The target was a ParB/Srx family N-terminal domain-containing protein from Enterobacterales, possibly a single domain of it, and the binder was a 73-residue minibinder.

Target sequence: MYSPYSEIYLQERQQKDKYEGIGMEYEGMPEDKWPKLYIKWDLRPENFHYSLDGENADSVLKLYKNGFSIGKASIGDIYENLFKNSIVGNSNDFWNVCDKRKACGVLGRWKEKELITPPIIRPYNNELIIAGGNHRFNVARLAGTKEITFITPTEDVDKISSIIPNVSWLPD

Starting binder: MSSVDRVFKDSDDEALKEFAHEVVSQLEEKGYKVRIYIKDDKIYIKVNDETYEGNDYSEAQTLLEFIRQKKLH

This is the structural model for those sequences.
Amino acid sequence: MYSPYSEIYLQERQQKDKYEGIGMEYEGMPEDKWPKLYIKWDLRPENFHYSLDGENADSVLKLYKNGFSIGKASIGDIYENLFKNSIVGNSNDFWNVCDKRKACGVLGRWKEKELITPPIIRPYNNELIIAGGNHRFNVARLAGTKEITFITPTEDVDKISSIIPNVSWLPD
Amino acid sequence: MSSVDRVFKDSDDEALKEFAHEVVSQLEEKGYKVRIYIKDDKIYIKVNDETYEGNDYSEAQTLLEFIRQKKLH
């Protein structure tokens, strides 16, 4: 290997292929046939760029200059306020619209107790848009998660609090 | 001058301009027909037959993030 970036890329691809492979056993299945999922969120800010799939850390830092805040809210409160183009229905609807490999990767990671960075949720016209991490949001929702952790650019905190007043924000 | 350059010409947010160019380029590489334009002081993003309306650069950025996630990722 001539570059440490080449080695890191191969390791990330191997991990991605591993968990997609594990999750493939459940591809297309309704949630009552999914394995037990250990839904836990990676709250390390240096990893939040992974919720904007296809972007590297430097690009995310330039785009989100004030960083992210971490929120917790009921999935029901978020779902009831989703912008209509962000709404995904039942598990059949989910499998028809998702990237199946990415959905399988989420299933595989949480079956194996791996952490996943939270979805990015942003306000738009007094509604909520899932700006990144749509697959992890919907897998958690369909699996019956009651409360979800999400991230949002810090400048959006007040607007999200007005849309879903019961949201709580992690300090500092 | 591209339509992205025309729509965002009055913004001093270079990261937003770069992001908009990247999203449009990636959508076009994947076969989408993309138009960004201003009408009645609003920013419109058209991807094939779907049109999204933003009131300012901040909403346009949020829509680009959503479209990117929905269509590319």

The target's site included strand residues Arg122 to Tyr124 and Ile129 to Gly132, a loop carrying the acidic Asp53 and Glu55, and helix and loop residues such as Leu63, Phe83, Asn85 and Lys102. The binder faced it mainly through its third helix. All structures and binding effects described here came from computation, not experiment. Each mutant was made from, and compared with, the best design so far, called the current lead.

## Mutant 1

Two replacements were made in the binder's third helix: phenylalanine 66 to methionine and lysine 70 to isoleucine. Phe66 had rested against target Asn85 and Ile129, while Lys70 had hydrogen-bonded to the Asn85 backbone. What the pair did was boost predicted binding, and the mutant became the current lead.

Met66 kept both contacts and also reached target Phe83, Ile70 lay against Asn85, and binder Tyr52, Gln69 and His73 gained hydrogen bonds. Flexible methionine may have fitted this patch better than a rigid ring, but neither replacement was tested alone.

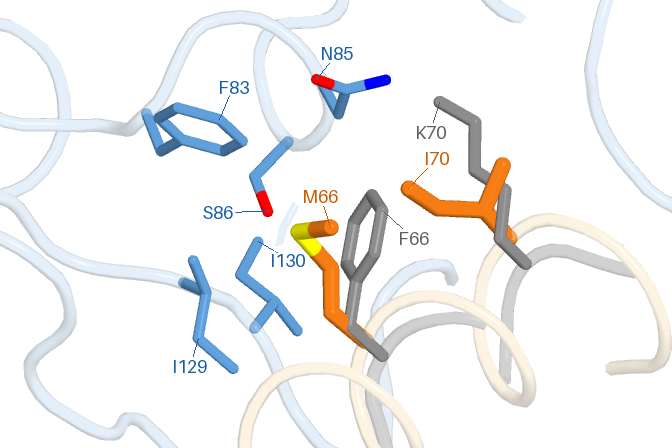
Phenylalanine 66 to methionine and lysine 70 to isoleucine, with old side chains gray, new ones orange, and target residues including Phe83, Asn85 and Ile129 blue. The close-ups each come from a single predicted structure, whose polar contacts are dashed; some don't hold up in repeat predictions, and the text doesn't count them.

## Mutant 2

Leucine 63 to tryptophan was combined with methionine 66 to phenylalanine. In the binder's third helix, Leu63 had touched target Tyr124, and Met66 target Phe83, Asn85 and Ile129. Against the target, this mutant was predicted to perform far worse than the current lead.

It could not be placed reliably on the target. Since the starting design had accommodated Phe66, crowding by tryptophan was a plausible but unproven cause.

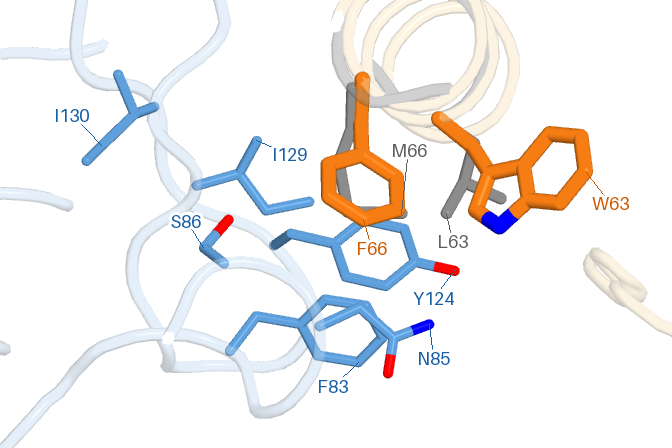
Leucine 63 to tryptophan and methionine 66 to phenylalanine, near target Phe83, Tyr124 and Ile129.

## Mutant 3

The replacements were phenylalanine 19 to glycine, in the second helix, and histidine 73 to asparagine, at the binder's C-terminus. Phe19 had leaned on target Leu63, and His73 had hydrogen-bonded to target Asp53 and Lys102. Once both were introduced, the modelled interaction weakened sharply.

Gly19 made no lasting contact, while Asn73 shifted to target Asp99 and His135. Glycine removed a hydrophobic contact and may have destabilized the helix, though either replacement could have contributed.

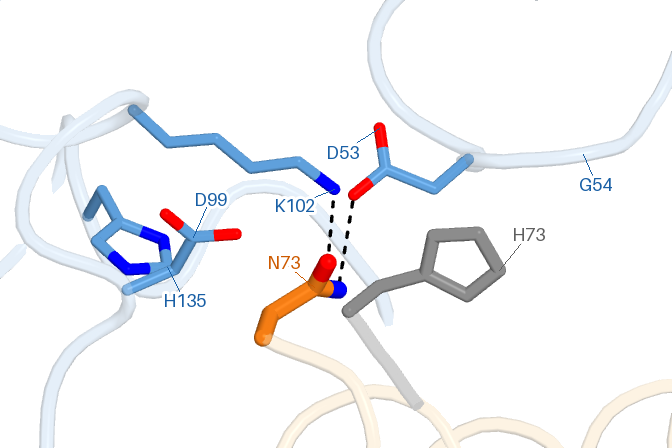
Histidine 73 to asparagine, with target Asp53, Asp99, Lys102 and His135.

## Mutant 4

Methionine 66 to leucine came with arginine 68 to lysine. Met66 had met target Phe83, Asn85 and Ile129; Arg68, on the same helix, had bonded to the target's Asp53 backbone and formed a salt bridge with Glu55. After these replacements, the computed affinity was lower.

Both new residues kept the old partners, but binder Tyr52 lost its bond to target Asn85, and binder Gln69 rearranged. Even conservative changes of shape apparently disturbed nearby bonds.

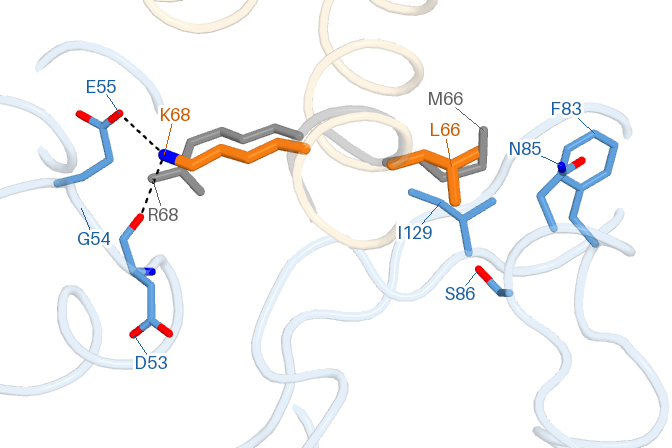
Methionine 66 to leucine and arginine 68 to lysine, with target Asp53, Glu55, Phe83 and Ile129.

## Mutant 5

This mutant carried glutamate 53 to aspartate, in the third strand, and methionine 66 to phenylalanine. The backbone of binder Glu53 had bonded to target Tyr124, and Met66 had contacted target Phe83, Asn85 and Ile129. The predicted grip on the target loosened greatly.

No dependable binding arrangement emerged, so contacts could not show which replacement mattered more.

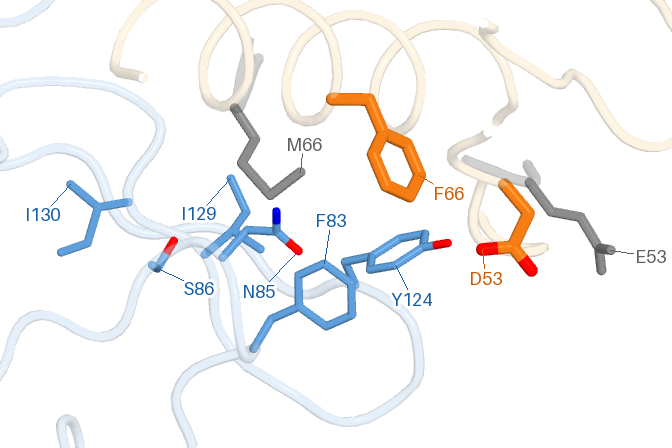
Glutamate 53 to aspartate and methionine 66 to phenylalanine, overlaid on the earlier design's pose near target Phe83, Tyr124 and Ile129.

## Mutant 6

Aspartate 13 to glutamate, in a loop, accompanied glutamine 69 to methionine, in the third helix. Asp13 had paired with target Lys65; Gln69 had nestled against target Ala131, Gly132 and Asn134, bonding to the Gly132 and Gly133 backbone. Their effect was to cut predicted binding severely.

Glu13 kept the salt bridge. Met69 occupied much the same spot without the hydrogen bonds, which probably left target backbone groups short of a polar partner.

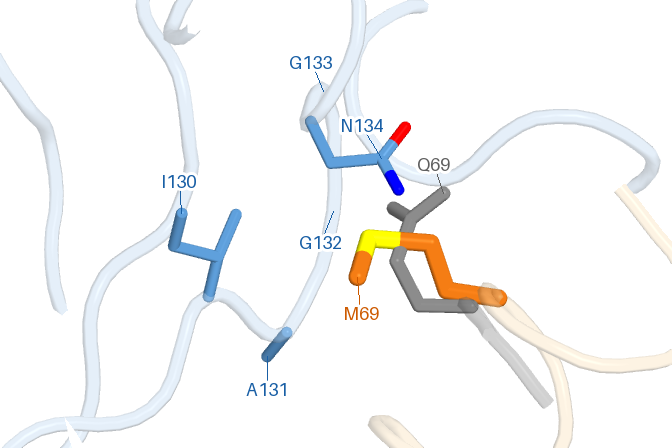
Glutamine 69 to methionine, beside target Ile130 through Asn134.

## Mutant 7

The third helix received glutamate 65 to glutamine and isoleucine 70 to histidine. Glu65 had formed a salt bridge with target Arg122, bonded to Tyr64 and touched Ala131; Ile70 had touched target Asn85. In the predictions, this mutant performed about on par with the current lead, which was retained.

Gln65 lay against target Leu52 and Ala131, and His70 stayed on Asn85. New hydrogen bonds from binder Ser58 and Thr62 to Arg122 may have offset the lost salt bridge.

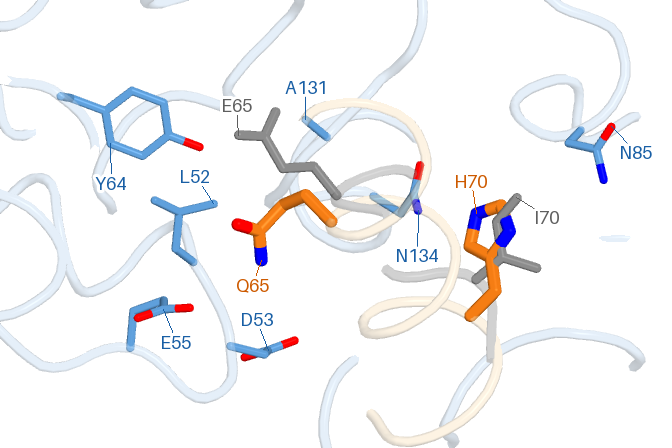
Glutamate 65 to glutamine and isoleucine 70 to histidine, with target Leu52, Tyr64, Asn85 and Ala131.

## Mutant 8

The sole replacement was tyrosine 52 to phenylalanine, in the third strand, where Tyr52 had hydrogen-bonded to target Asn85. With it in place, the modelled interaction strengthened, and this mutant became the current lead.

Phe52 settled against target Phe83 and Asn85, while binder Glu50 took up a bond to Asn85. Losing the hydroxyl likely let the ring sit better against its aromatic neighbour, with Asn85 still satisfied.

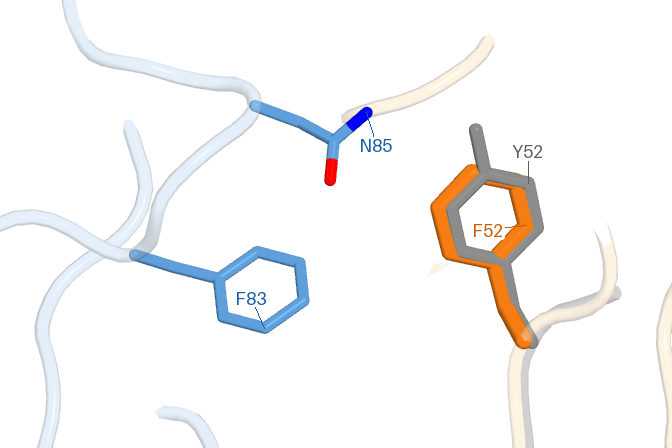
Tyrosine 52 to phenylalanine, beside target Phe83 and Asn85.

## Mutant 9

Aspartate 13 to glutamate was paired with glutamate 22 to isoleucine. Asp13 had formed a salt bridge with target Lys65, and Glu22, in the second helix, had sat near the similarly negative target Glu55. Afterwards, the expected affinity was much lower.

Neither new residue engaged the target consistently, and binder Arg68 and Gln69 lost bonds to the target backbone. Any relief of charge repulsion seemed outweighed by these losses.

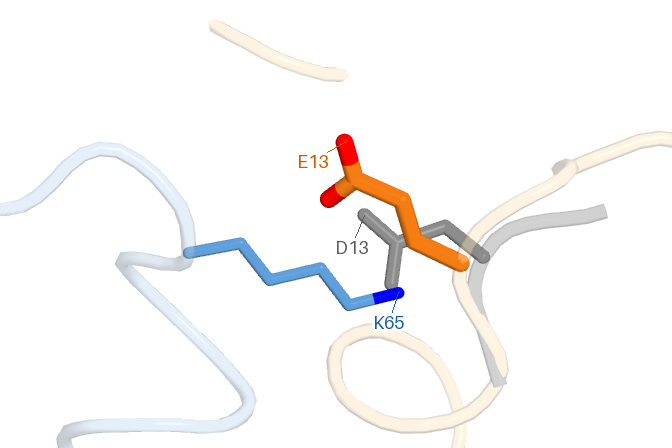
Aspartate 13 to glutamate, with target Lys65.

## Mutant 10

Glutamate 59 to methionine and leucine 63 to methionine altered two third-helix residues that had both rested on target Tyr124. The mutant's computed grip loosened markedly.

Both methionines still reached Tyr124, but binder Phe52 came away from target Phe83 and Asn85. The cost may therefore have arisen indirectly, through a change in how the binder sat.

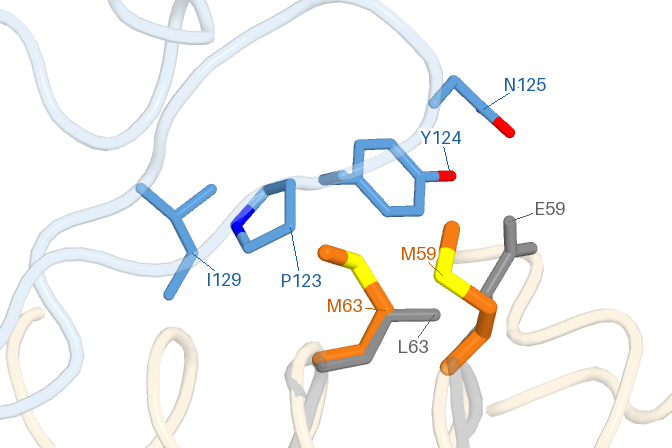
Glutamate 59 to methionine and leucine 63 to methionine, around target Pro123, Tyr124 and Asn125.

## Mutant 11

Histidine 73 to asparagine was now made alone. His73 had lain against target Asp53 and bonded to target Lys102 through both backbone and side chain. What this replacement did was reduce predicted binding.

Asn73 only grazed target Asp53, Asp99, Lys102 and His135. The smaller amide apparently could not anchor the binder's tail as the ring had.

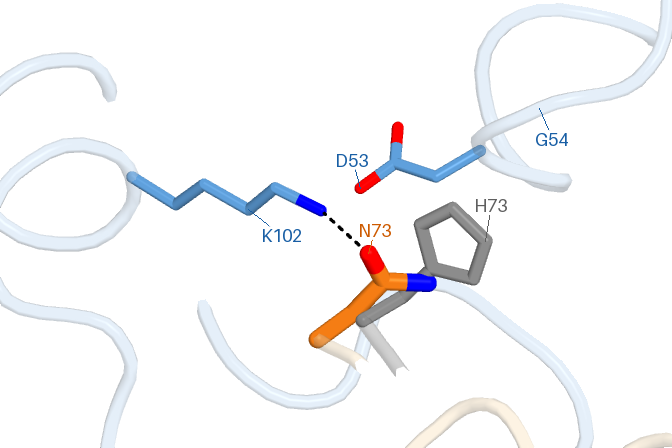
Histidine 73 to asparagine, near target Asp53, Gly54 and Lys102.

## Mutant 12

Glutamate 22 to tyrosine changed the second-helix acid that had sat close to target Glu55. Against the target, the mutant was computed to fare far worse than the current lead.

Its position on the target was uncertain, so contacts offered no explanation. Both mutants lacking Glu22 had done badly, suggesting that an apparent charge clash was not necessarily worth removing.

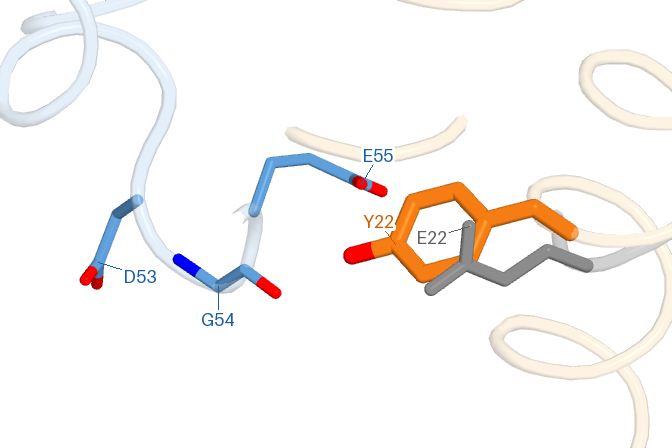
Glutamate 22 to tyrosine, superimposed on the earlier design's pose near target Asp53, Gly54 and Glu55.

## Mutant 13

Glutamate 53 to aspartate was tried by itself, at the strand position whose backbone had bonded to target Tyr124. Once it was introduced, the predicted interaction weakened greatly.

That bond survived, although binder Gln69 lost its contact with target Asn134 and its bond to Gly132. Local contacts did not explain so large a drop; aspartate's poorer fit in β-strands may have contributed.

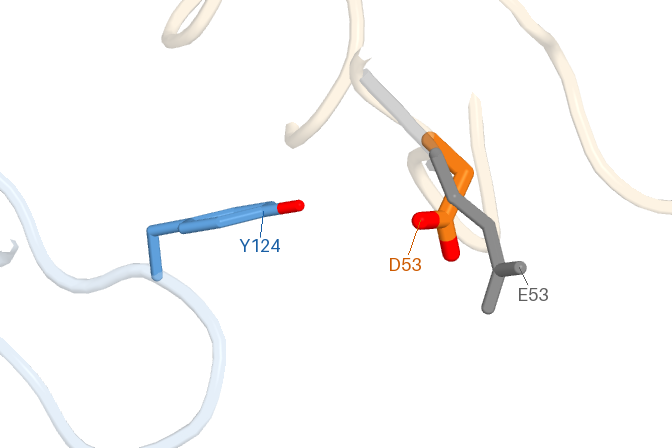
Glutamate 53 to aspartate, beside target Tyr124.

## Mutant 14

Threonine 62 to isoleucine changed a third-helix residue that had touched target Ile129. After the replacement, the predicted affinity was higher, and the mutant became the current lead.

Ile62 spanned target Ile129 and Arg122, and binder Ala15 gained contact with target Leu63. Isoleucine kept threonine's branched shape while adding nonpolar surface, which probably suited Ile129 and the hydrocarbon stem of Arg122.

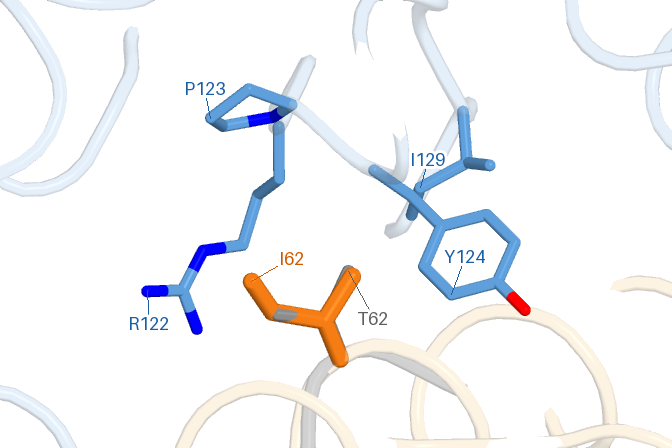
Threonine 62 to isoleucine, with target Arg122, Tyr124 and Ile129.

## Mutant 15

Histidine 73 to threonine replaced the terminal residue that had contacted target Asp53 and hydrogen-bonded to target Lys102. The modelled grip on the target loosened.

Thr73 still touched Asp53 but no longer bonded to Lys102. Like asparagine, it probably lacked the reach or shape to hold both.

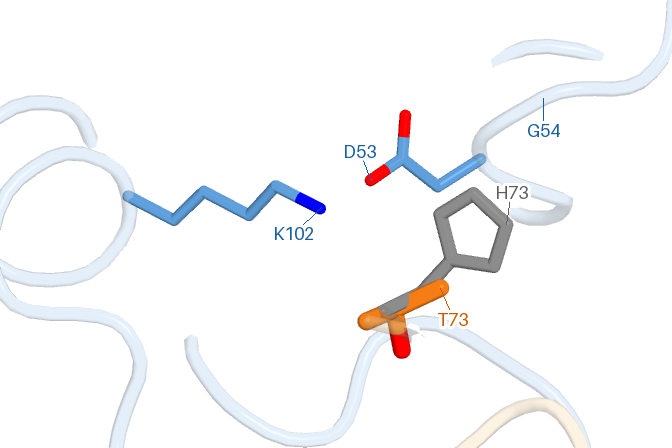
Histidine 73 to threonine, near target Asp53, Gly54 and Lys102.

## Mutant 16

The replacement was glutamine 69 to arginine. Gln69 had fitted against target Ala131, Gly132 and Asn134 and bonded to the Gly132 and Gly133 backbone. Its replacement brought a steep fall in predicted binding.

Arg69 bonded instead to target Asn134 and the backbones of Asn85 and Ile130, while binder Glu65 lost contact with target Ala131. As with methionine, the glycine bonds disappeared, suggesting that these particular bonds mattered and others could not substitute.

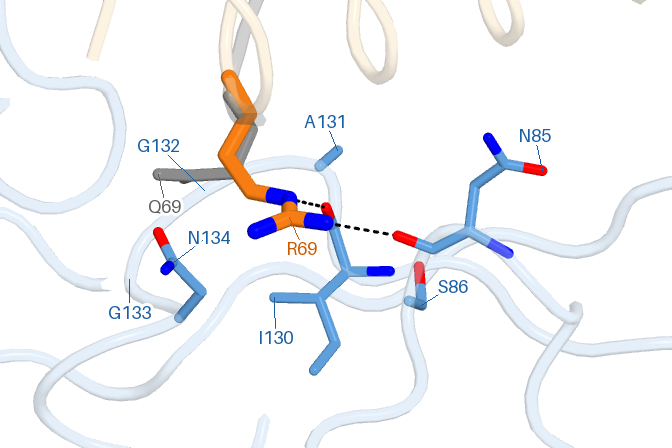
Glutamine 69 to arginine, with target Asn85 and Ile130 through Asn134.

## Mutant 17

Isoleucine 62 to aspartate was combined with isoleucine 70 to leucine. Ile62 had covered target Arg122 and Ile129, and Ile70 had met target Asn85. The mutant was predicted to perform far worse than the current lead.

No trustworthy model of the complex resulted. A charge beside hydrophobic Ile129 seemed the likelier cause, although the replacements were not separated.

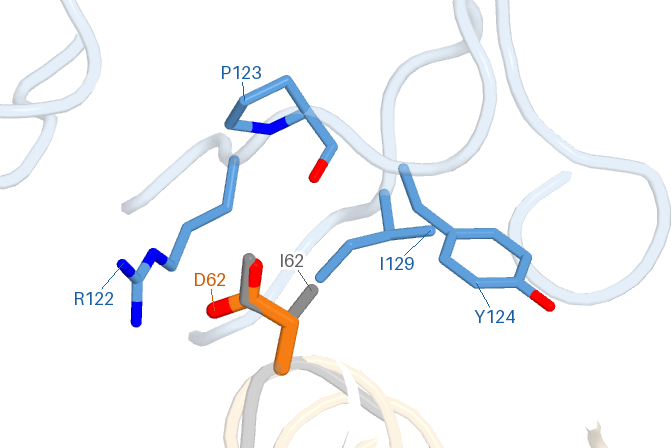
Isoleucine 62 to aspartate, laid onto the earlier design's pose near target Arg122 and Ile129.

## The resulting design

The best design overall was mutant 14, predicted to bind far better than the start, with a confidently modelled interface. It carried tyrosine 52 to phenylalanine, threonine 62 to isoleucine, phenylalanine 66 to methionine and lysine 70 to isoleucine.

Final binder: MSSVDRVFKDSDDEALKEFAHEVVSQLEEKGYKVRIYIKDDKIYIKVNDETFEGNDYSEAQILLEMIRQIKLH

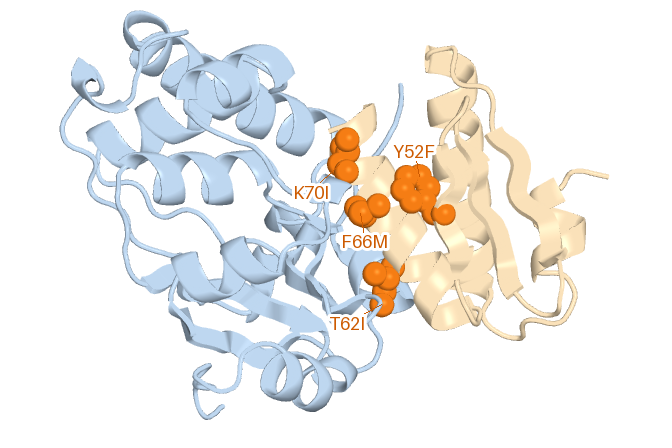
The whole final complex, with the target pale blue, the binder pale orange, and side chains that differ from the start as orange spheres.

## What the target wanted

The predictions favored nonpolar binder side chains over the target's Phe83, Asn85, Arg122 and Ile129: phenylalanine at 52, isoleucine at 62 and methionine at 66, with binder Leu63 kept against target Tyr124. The first two were supported by single replacements, whereas Met66 arrived together with Ile70.

Around that patch, they favored keeping specific polar contacts: binder Gln69 against the target's Gly132 and Gly133 backbone, His73 between target Asp53 and Lys102, and probably Arg68 at the acidic loop. Binder positions 65 and 70 looked more tolerant, at least when changed together.

The predictions disfavored smaller residues at binder position 73, arginine at 69, shortening Glu53, and tyrosine in place of Glu22. On the weaker evidence of paired replacements, they also argued against glycine at 19, isoleucine at 22, aspartate at 62, tryptophan or methionine at 63, phenylalanine or leucine at 66, and methionine at 69.